Side-chain swaps in a nanobody directed at a RelE/StbE family toxin

The target is a bacterial addiction module toxin of the RelE/StbE family, possibly a single domain of the full protein, and the binder is a nanobody (VHH).

Target sequence: MIYEVRYDELALKQLKKMDRATKELIISYIEKNLVGTENPRLKGKPLVRNLADLWRYRVENYRIIAEINGNEITIFILEVEHRSKIYKKS

Starting nanobody: QVKLEESGGGLVQAGGSLRLSCAASERDSDINRMAWFRQAPGAEREFVAVISLYSGITYYADSVKGRFTISRDNAKVTVYLQMNNLKREDTAVYFCAVQGLGLVSIRASGFDYWGQGTQVTVSS

The predicted pose of the binder on its target:
């Protein structure tokens, strides 16, 4: 089975605020690794420990928060945000 | 609102080649992917090829792999379909379509704007 990708309105607004180079970096990652994938969990990690449907991916200083819906075979891109170097904890 | 203008269709003998072009008007829309679909008389509209304007990644229908090439002009919002080794079954009206960021799909329902189409006729 291959997954489709949908962007939530928040993620679209976040991308619109980014410069062209950053937007291209993030969108290219999504299209290369998530669009049409048979395994959306091959990369990235769970956002919350025990919630396998909420996933995060890392692209340089940005993270992508996604919901993986196996019933609809769709990855929903919920948020794209810059990682704060001052306040981030792994 | 995006306007699409296709060109390059026509009559060609089997085994021949054609190059289709589709130019999109530049608006405030955030075009992500551009694709070609085709429709033969009495048939449903069929996906042919797609290219991402951000990543350059392409995808082709099985029926055209190895014969057709989709490409883009980085300086313009324009895509091309190079069709080689044409067969009678390639006869159809070819439509250009664009897709924004919200939905990434190869289904016709996932494309927001469509051109008027250009006829390609392959004779024996």
């Amino acid at each position: 089975m291959i997954y489709e990708v949908r962007y939530d309105e928040l993620a679209l607004k976040q991308l619109k605020k980014m410069d062209r180079a950053t937007k291209e970096l993030i969108i290219s990652y999504i299209e290369k690794n998530l669009v049409g994938t048979e395994n959306p969990r091959l990369k990235g990690k769970p956002l919350v420990r025990n919630l396998a449907d909420l996933w995060r991916y890392r692209v340089e200083n940005y993270r992508i928060i996604a919901e993986i819906n196996g019933n609809e075979i769709t990855i929903f891109i919920l948020e794209v945000e810059h990682r704060s170097k001052i306040y981030k904890k792994s | 609102q995006v306007k699409l203008e296709e060109s390059g269709g026509g009559l060609v003998q089997a085994g021949g080649s054609l190059r289709l072009s589709c130019a999109a008007s530049e608006r405030d829309s955030d075009i992500n992917r551009m694709a070609w679909f085709r429709q033969a008389p009495g048939a449903e509209r069929e996906f042919v090829a797609v290219i991402s304007l951000y990543s350059g990644i392409t995808y082709y229908a099985d029926s055209v792999k190895g014969r057709f090439t989709i490409s883009r002009d980085n300086a313009k919002v324009t895509v091309y379909l190079q069709m080689n080794n044409l067969k009678r079954e390639d006869t159809a009206v070819y439509f250009c379509a664009v897709q924004g960021l919200g939905l990434v799909s190869i289904r016709a329902s996932g494309f927001d704007y469509w051109g008027q189409g250009t006829q390609v006729t392959v004779s024996s």

The site on the toxin combines strand residues Glu4 to Tyr7, helical residues between Leu12 and Lys32, and the loop residue Val35. The nanobody's CDR3 lies along the strand, while CDR1 and CDR2 face the helical surface. Residues are numbered sequentially along each chain, without an antibody numbering scheme. All structures here are modelled, so every effect on binding is a prediction rather than a measurement. Each trial alters the working design, the best nanobody up to that point, and is compared with it.

1. Swapping Ser52 to His, Leu101 to Met and Arg107 to Asn is strongly disfavored by the calculation. In the starting nanobody, Ser52 hydrogen-bonds to target Glu31, Leu101 rests against target Tyr7, Leu12 and Ile27, and Arg107 forms a salt bridge with target Glu4. The variant cannot be placed reliably on the toxin, and with separate parts of the interface altered together, no single swap can be blamed.

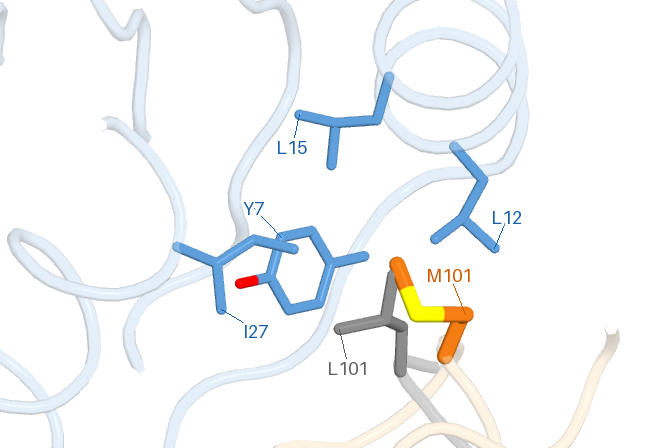
The Leu101 to Met swap, with the old side chain in gray, the new one in orange, and target Tyr7, Leu12, Leu15 and Ile27 in blue. Throughout, dashed lines are the polar contacts of just the one model drawn; only those that persist from model to model count as bonds in the text.

2. Ser55 to His with Leu101 to Trp ranks far worse. Ser55, in CDR2, lies against target Ser28 and hydrogen-bonds to target Glu31, while Leu101 covers the hydrophobic patch around target Ile27. Both replacements bring larger, rigid rings that may not fit, although the variant has no dependable pose in which to check this.

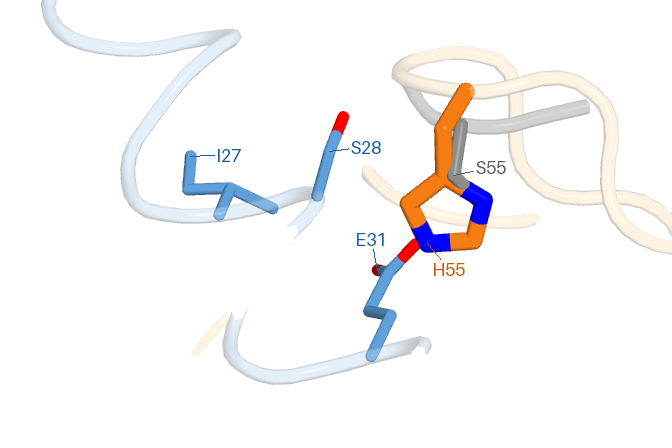
Ser55 to His, laid onto the earlier design's pose, beside target Ile27, Ser28 and Glu31.

3. A variant combining Tyr54 to Thr, Ser55 to Tyr and Leu101 to Phe scores far below the working design. It removes the ring that leans on target Glu24 and Ile27, and adds rings where serine met target Glu31 and leucine met the hydrophobic patch. Redistributing bulk in this way plausibly spoils the fit, but the new contacts cannot be established.

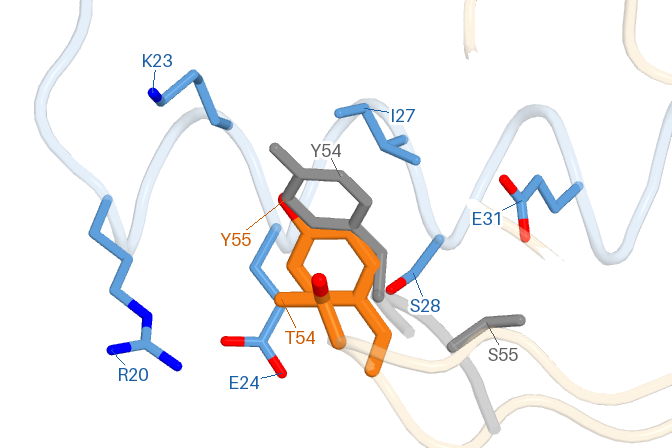
Ser55 to Tyr and Tyr54 to Thr, with target residues including Glu24, Ile27, Ser28 and Glu31.

4. With Gly102 to Thr, the modelled interaction gets much stronger, and the variant becomes the working design. Glycine at this CDR3 position makes a main-chain hydrogen bond with target Tyr7, whereas threonine only grazes target Val5, Arg6, Tyr7 and Leu12. Further along the loop, Val104 gains contact with target Tyr7, and Ser105 settles against target Glu4. The benefit may therefore come from a shift in how the loop sits.

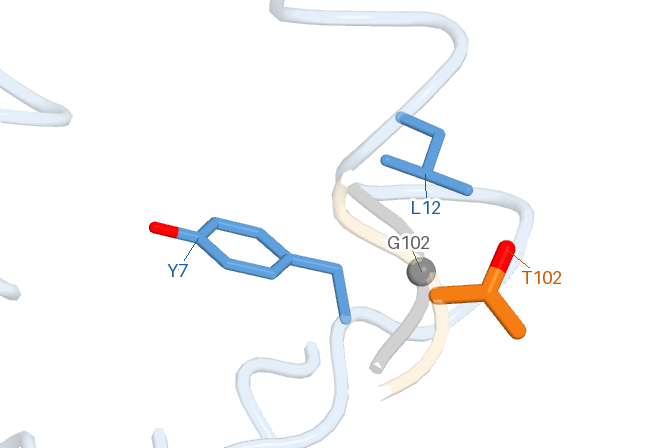
Gly102 to Thr near target Tyr7 and Leu12.

5. Leu101 to Ala together with Thr102 to Asp is predicted to be very harmful. Alanine lacks most of the carbon surface that leucine offers target Tyr7, Leu12 and Ile27, and aspartate puts a charge where threonine skimmed the same region. Either could be costly beside a hydrophobic patch, and the model settles on no trustworthy arrangement.

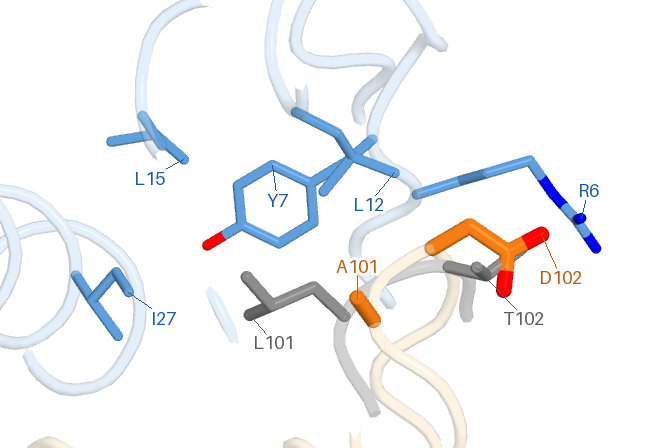
Leu101 to Ala and Thr102 to Asp, with target Arg6, Tyr7, Leu12, Leu15 and Ile27.

6. The calculation heavily disfavors Ile57 to Asp paired with Val104 to Lys. Ile57 lies along target Glu31 and Lys32, while Val104 bonds to the backbone of target Val5 and nestles among target Val5, Tyr7 and Val35. The variant's placement is uncertain, but both swaps replace a nonpolar contact with a charge that would be expensive to withdraw from water.

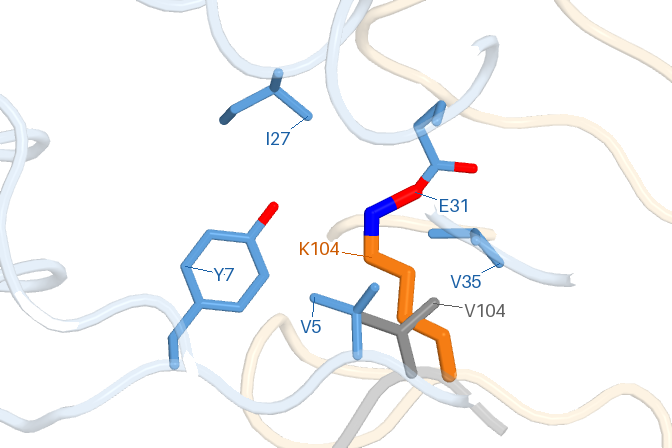
Val104 to Lys amid target Val5, Tyr7, Ile27, Glu31 and Val35.

7. Tyr54 to Phe, Gly100 to Arg and Thr102 back to Gly together rank better, and all three are carried forward. Phe54 keeps tyrosine's contacts with target Glu24 and Ile27, reaches target Arg20 and Lys23, and makes a backbone hydrogen bond to target Ser28. Gly102 recovers its main-chain bond with target Tyr7, although Ser105 no longer presses against target Glu4. Binder position 100 has no persistent contact before or after. The gain cannot be assigned to one swap, but it shows that threonine at 102 is dispensable in this combination.

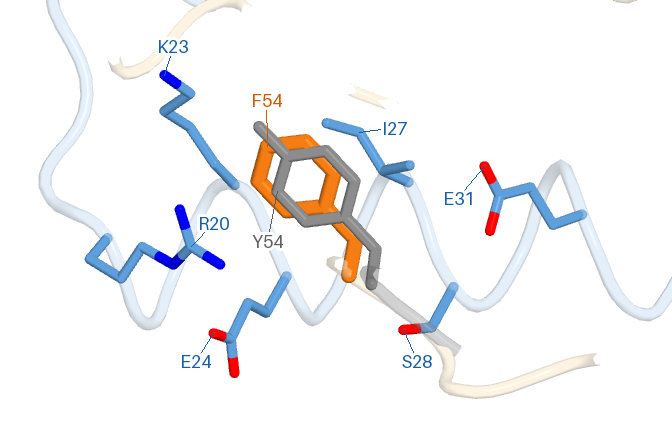
Tyr54 to Phe, with target residues including Arg20, Lys23, Glu24 and Ile27.

8. Changing Val104 to Trp makes the modelled interaction much weaker. Tryptophan preserves the backbone hydrogen bond with target Val5 and still meets target Val35, but it loses valine's snug contact with target Val5. Hydrophobicity alone seems insufficient here, since a compact, branched side chain apparently fits beside the strand in a way that a broad indole cannot.

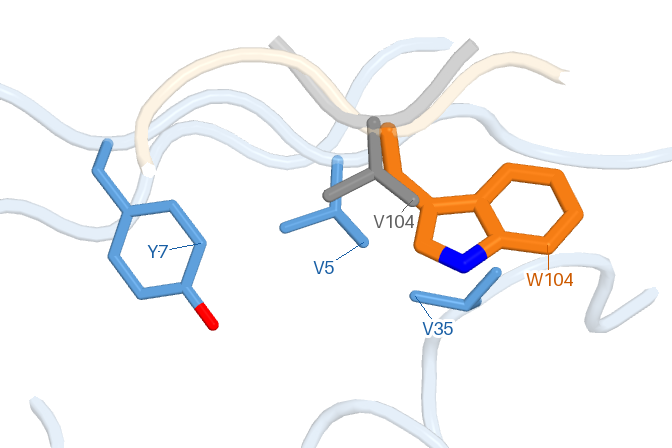
Val104 to Trp beside target Val5, Tyr7 and Val35.

9. Ser29 to Asp with Ile106 to Asn scores above the working design and replaces it. In CDR1, Ser29 hydrogen-bonds to target Lys23, whereas aspartate only brushes target Arg20 and Lys23. In CDR3, Ile106 has no lasting partner, and asparagine just reaches target Glu4. These contacts do not explain the gain, though a negative charge near basic target residues, or the removal of an unused hydrophobic group, might contribute.

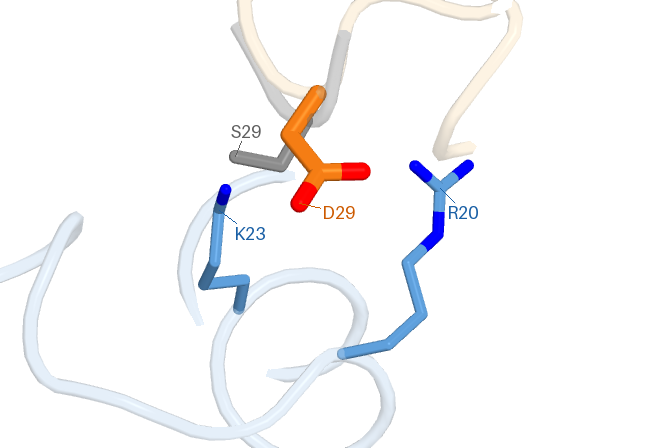
Ser29 to Asp near target Arg20 and Lys23.

10. On its own, Ser52 to Tyr is strongly disfavored. Serine holds its hydroxyl close to the CDR2 backbone, where it hydrogen-bonds to target Glu31. Tyrosine carries its hydroxyl at the far end of a ring, and no convincing complex emerges with it. The likely inference is that this position has too little room.

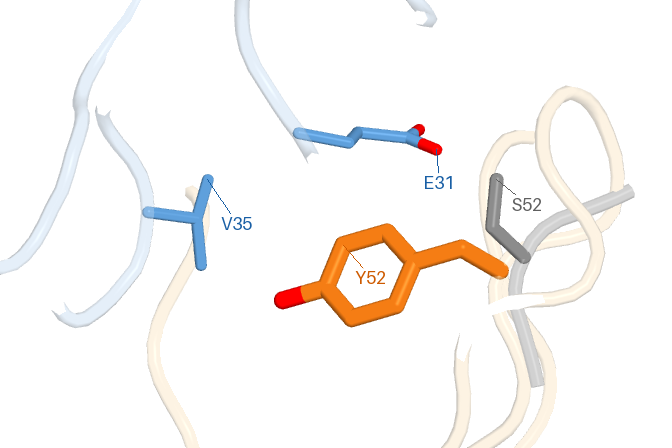
Ser52 to Tyr with target Glu31 and Val35.

11. The single swap Ser55 to Asp ranks far worse. Serine touches target Ser28 and Glu31 and hydrogen-bonds to the latter, while aspartate engages only target Ser28. The disturbance spreads, as binder Ser52 loses its hydrogen bond to target Glu31 and binder Ile57 loses its contact with that residue. Repulsion between neighboring carboxylates probably disrupts this cluster.

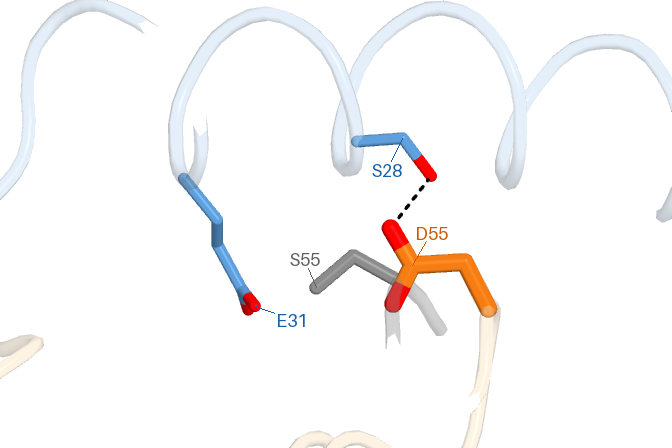
Ser55 to Asp beside target Ser28 and Glu31.

12. Asn32 to His is predicted to be harmless but brings no gain, so asparagine stays. Histidine maintains the hydrogen bond from CDR1 to target Glu31 and also leans against that residue, while binder Ser55 gives up its own close packing there. This position appears to tolerate a larger side chain that can still supply the bond.

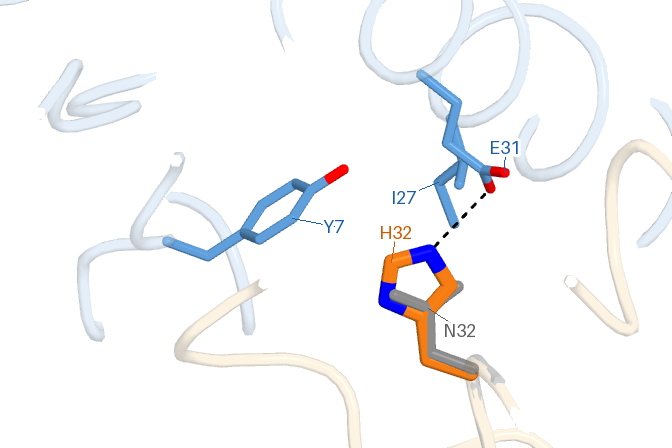
Asn32 to His with target Tyr7, Ile27 and Glu31.

13. Combining Ser55 to Asn with Leu101 to Ile gives a variant that scores far below the working design. Both swaps look conservative, yet no reliable pose results. Asparagine lengthens the side chain that bonds to target Glu31, and isoleucine moves the branch point of the one resting on target Tyr7 and Ile27. At least one of these positions seems sensitive to exact shape.

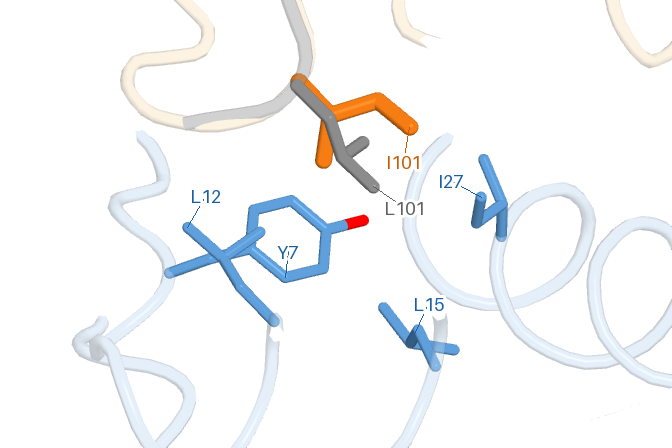
Leu101 to Ile among target Tyr7, Leu12, Leu15 and Ile27.

14. Asp30 to Glu leaves the ranking essentially unchanged and is not retained. Aspartate at this CDR1 position scarcely reaches target Lys16, whereas the longer glutamate forms a salt bridge with it. The attraction may be offset by the cost of ordering flexible side chains and displacing their water.

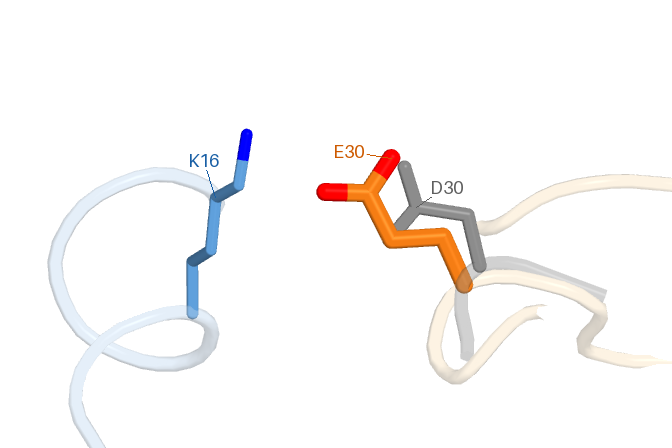
Asp30 to Glu near target Lys16.

15. Returning Phe54 to Tyr scores about level with the working design, which keeps phenylalanine. Both rings lie against target Arg20, Lys23, Glu24 and Ile27, so the hydroxyl appears to matter little. This suggests that its removal was not by itself the source of the gain in trial 7.

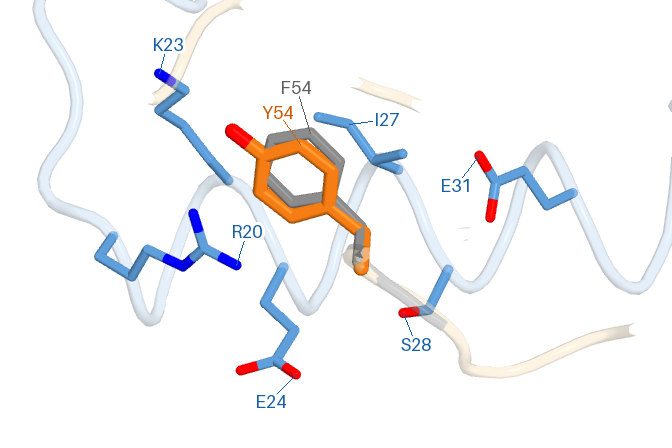
Phe54 to Tyr, with target residues including Arg20, Lys23, Glu24 and Ile27.

16. When Ser52 to Asn accompanies Leu103 to Phe, the modelled interaction gets far weaker. Asparagine keeps the hydrogen bond to target Glu31 and now presses against it, while phenylalanine retains leucine's contact with target Arg6 and extends to target Glu4. However, binder Ser55 loses both its hydrogen bond and its packing with target Glu31. Asparagine may be crowding out this neighbor, though a penalty from phenylalanine cannot be excluded.

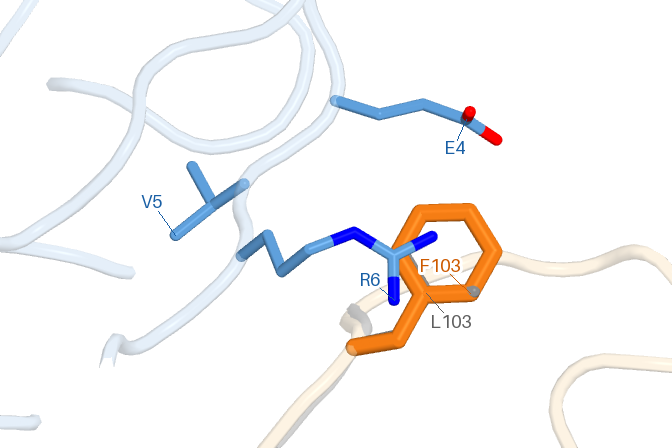
Leu103 to Phe alongside target Glu4, Val5 and Arg6.

17. The calculation is indifferent to Arg107 to Asn, and arginine remains. The salt bridge with target Glu4 gives way to a glancing contact, so this charge pair seems to contribute little. The large loss in trial 1 therefore more probably arose from the swaps at binder positions 52 or 101, although the surrounding sequence differed.

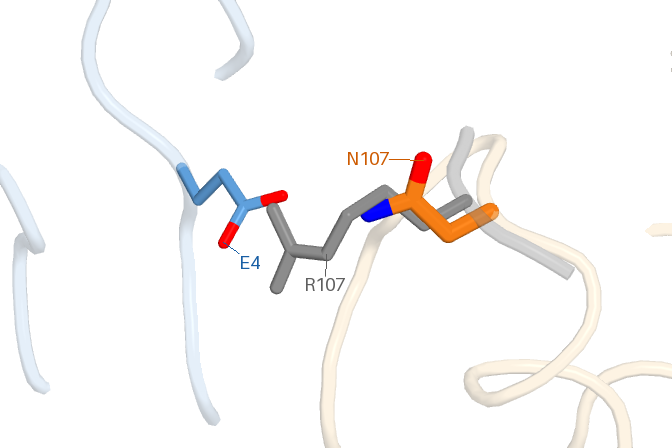
Arg107 to Asn near target Glu4.

The best design overall is the one from trial 9. It ranks far better than the starting nanobody, has a confidently predicted interface, and carries Ser29 to Asp, Tyr54 to Phe, Gly100 to Arg and Ile106 to Asn.

Final nanobody: QVKLEESGGGLVQAGGSLRLSCAASERDDDINRMAWFRQAPGAEREFVAVISLFSGITYYADSVKGRFTISRDNAKVTVYLQMNNLKREDTAVYFCAVQRLGLVSNRASGFDYWGQGTQVTVSS

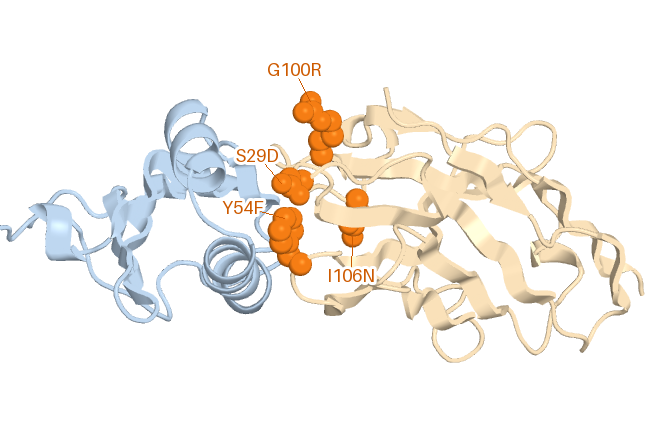
The whole final complex, with the target in pale blue, the binder in pale orange and the side chains that differ from the start as orange spheres.

On the helical surface, the predictions favor a binder that surrounds target Glu31 with hydrogen-bond donors. Serine is preferred at binder positions 52 and 55, while position 32 accepts asparagine or histidine. Binder Ile57 adds nonpolar contact beside this cluster, and either phenylalanine or tyrosine at 54 covers the target from Arg20 to Ile27.

Along the strand, the predictions favor backbone pairing from binder Gly102 and Val104 to target Tyr7 and Val5, supported by leucine at 101 and 103 and the compact valine side chain at 104. The case for the leucines is less direct, because neither is swapped alone. Threonine at 102 is also strongly favored in the starting sequence, despite giving up its backbone bond.

The changes to avoid are a bulky ring at binder position 52 or 104, a negative charge at 55 and, on the evidence of combined swaps, charges in place of the nonpolar contacts. Salt bridges to target Glu4 and Lys16 make little computed difference. Predicted binding appears to depend more on closely fitted side chains around target Glu31 and along the strand than on adding further contacts.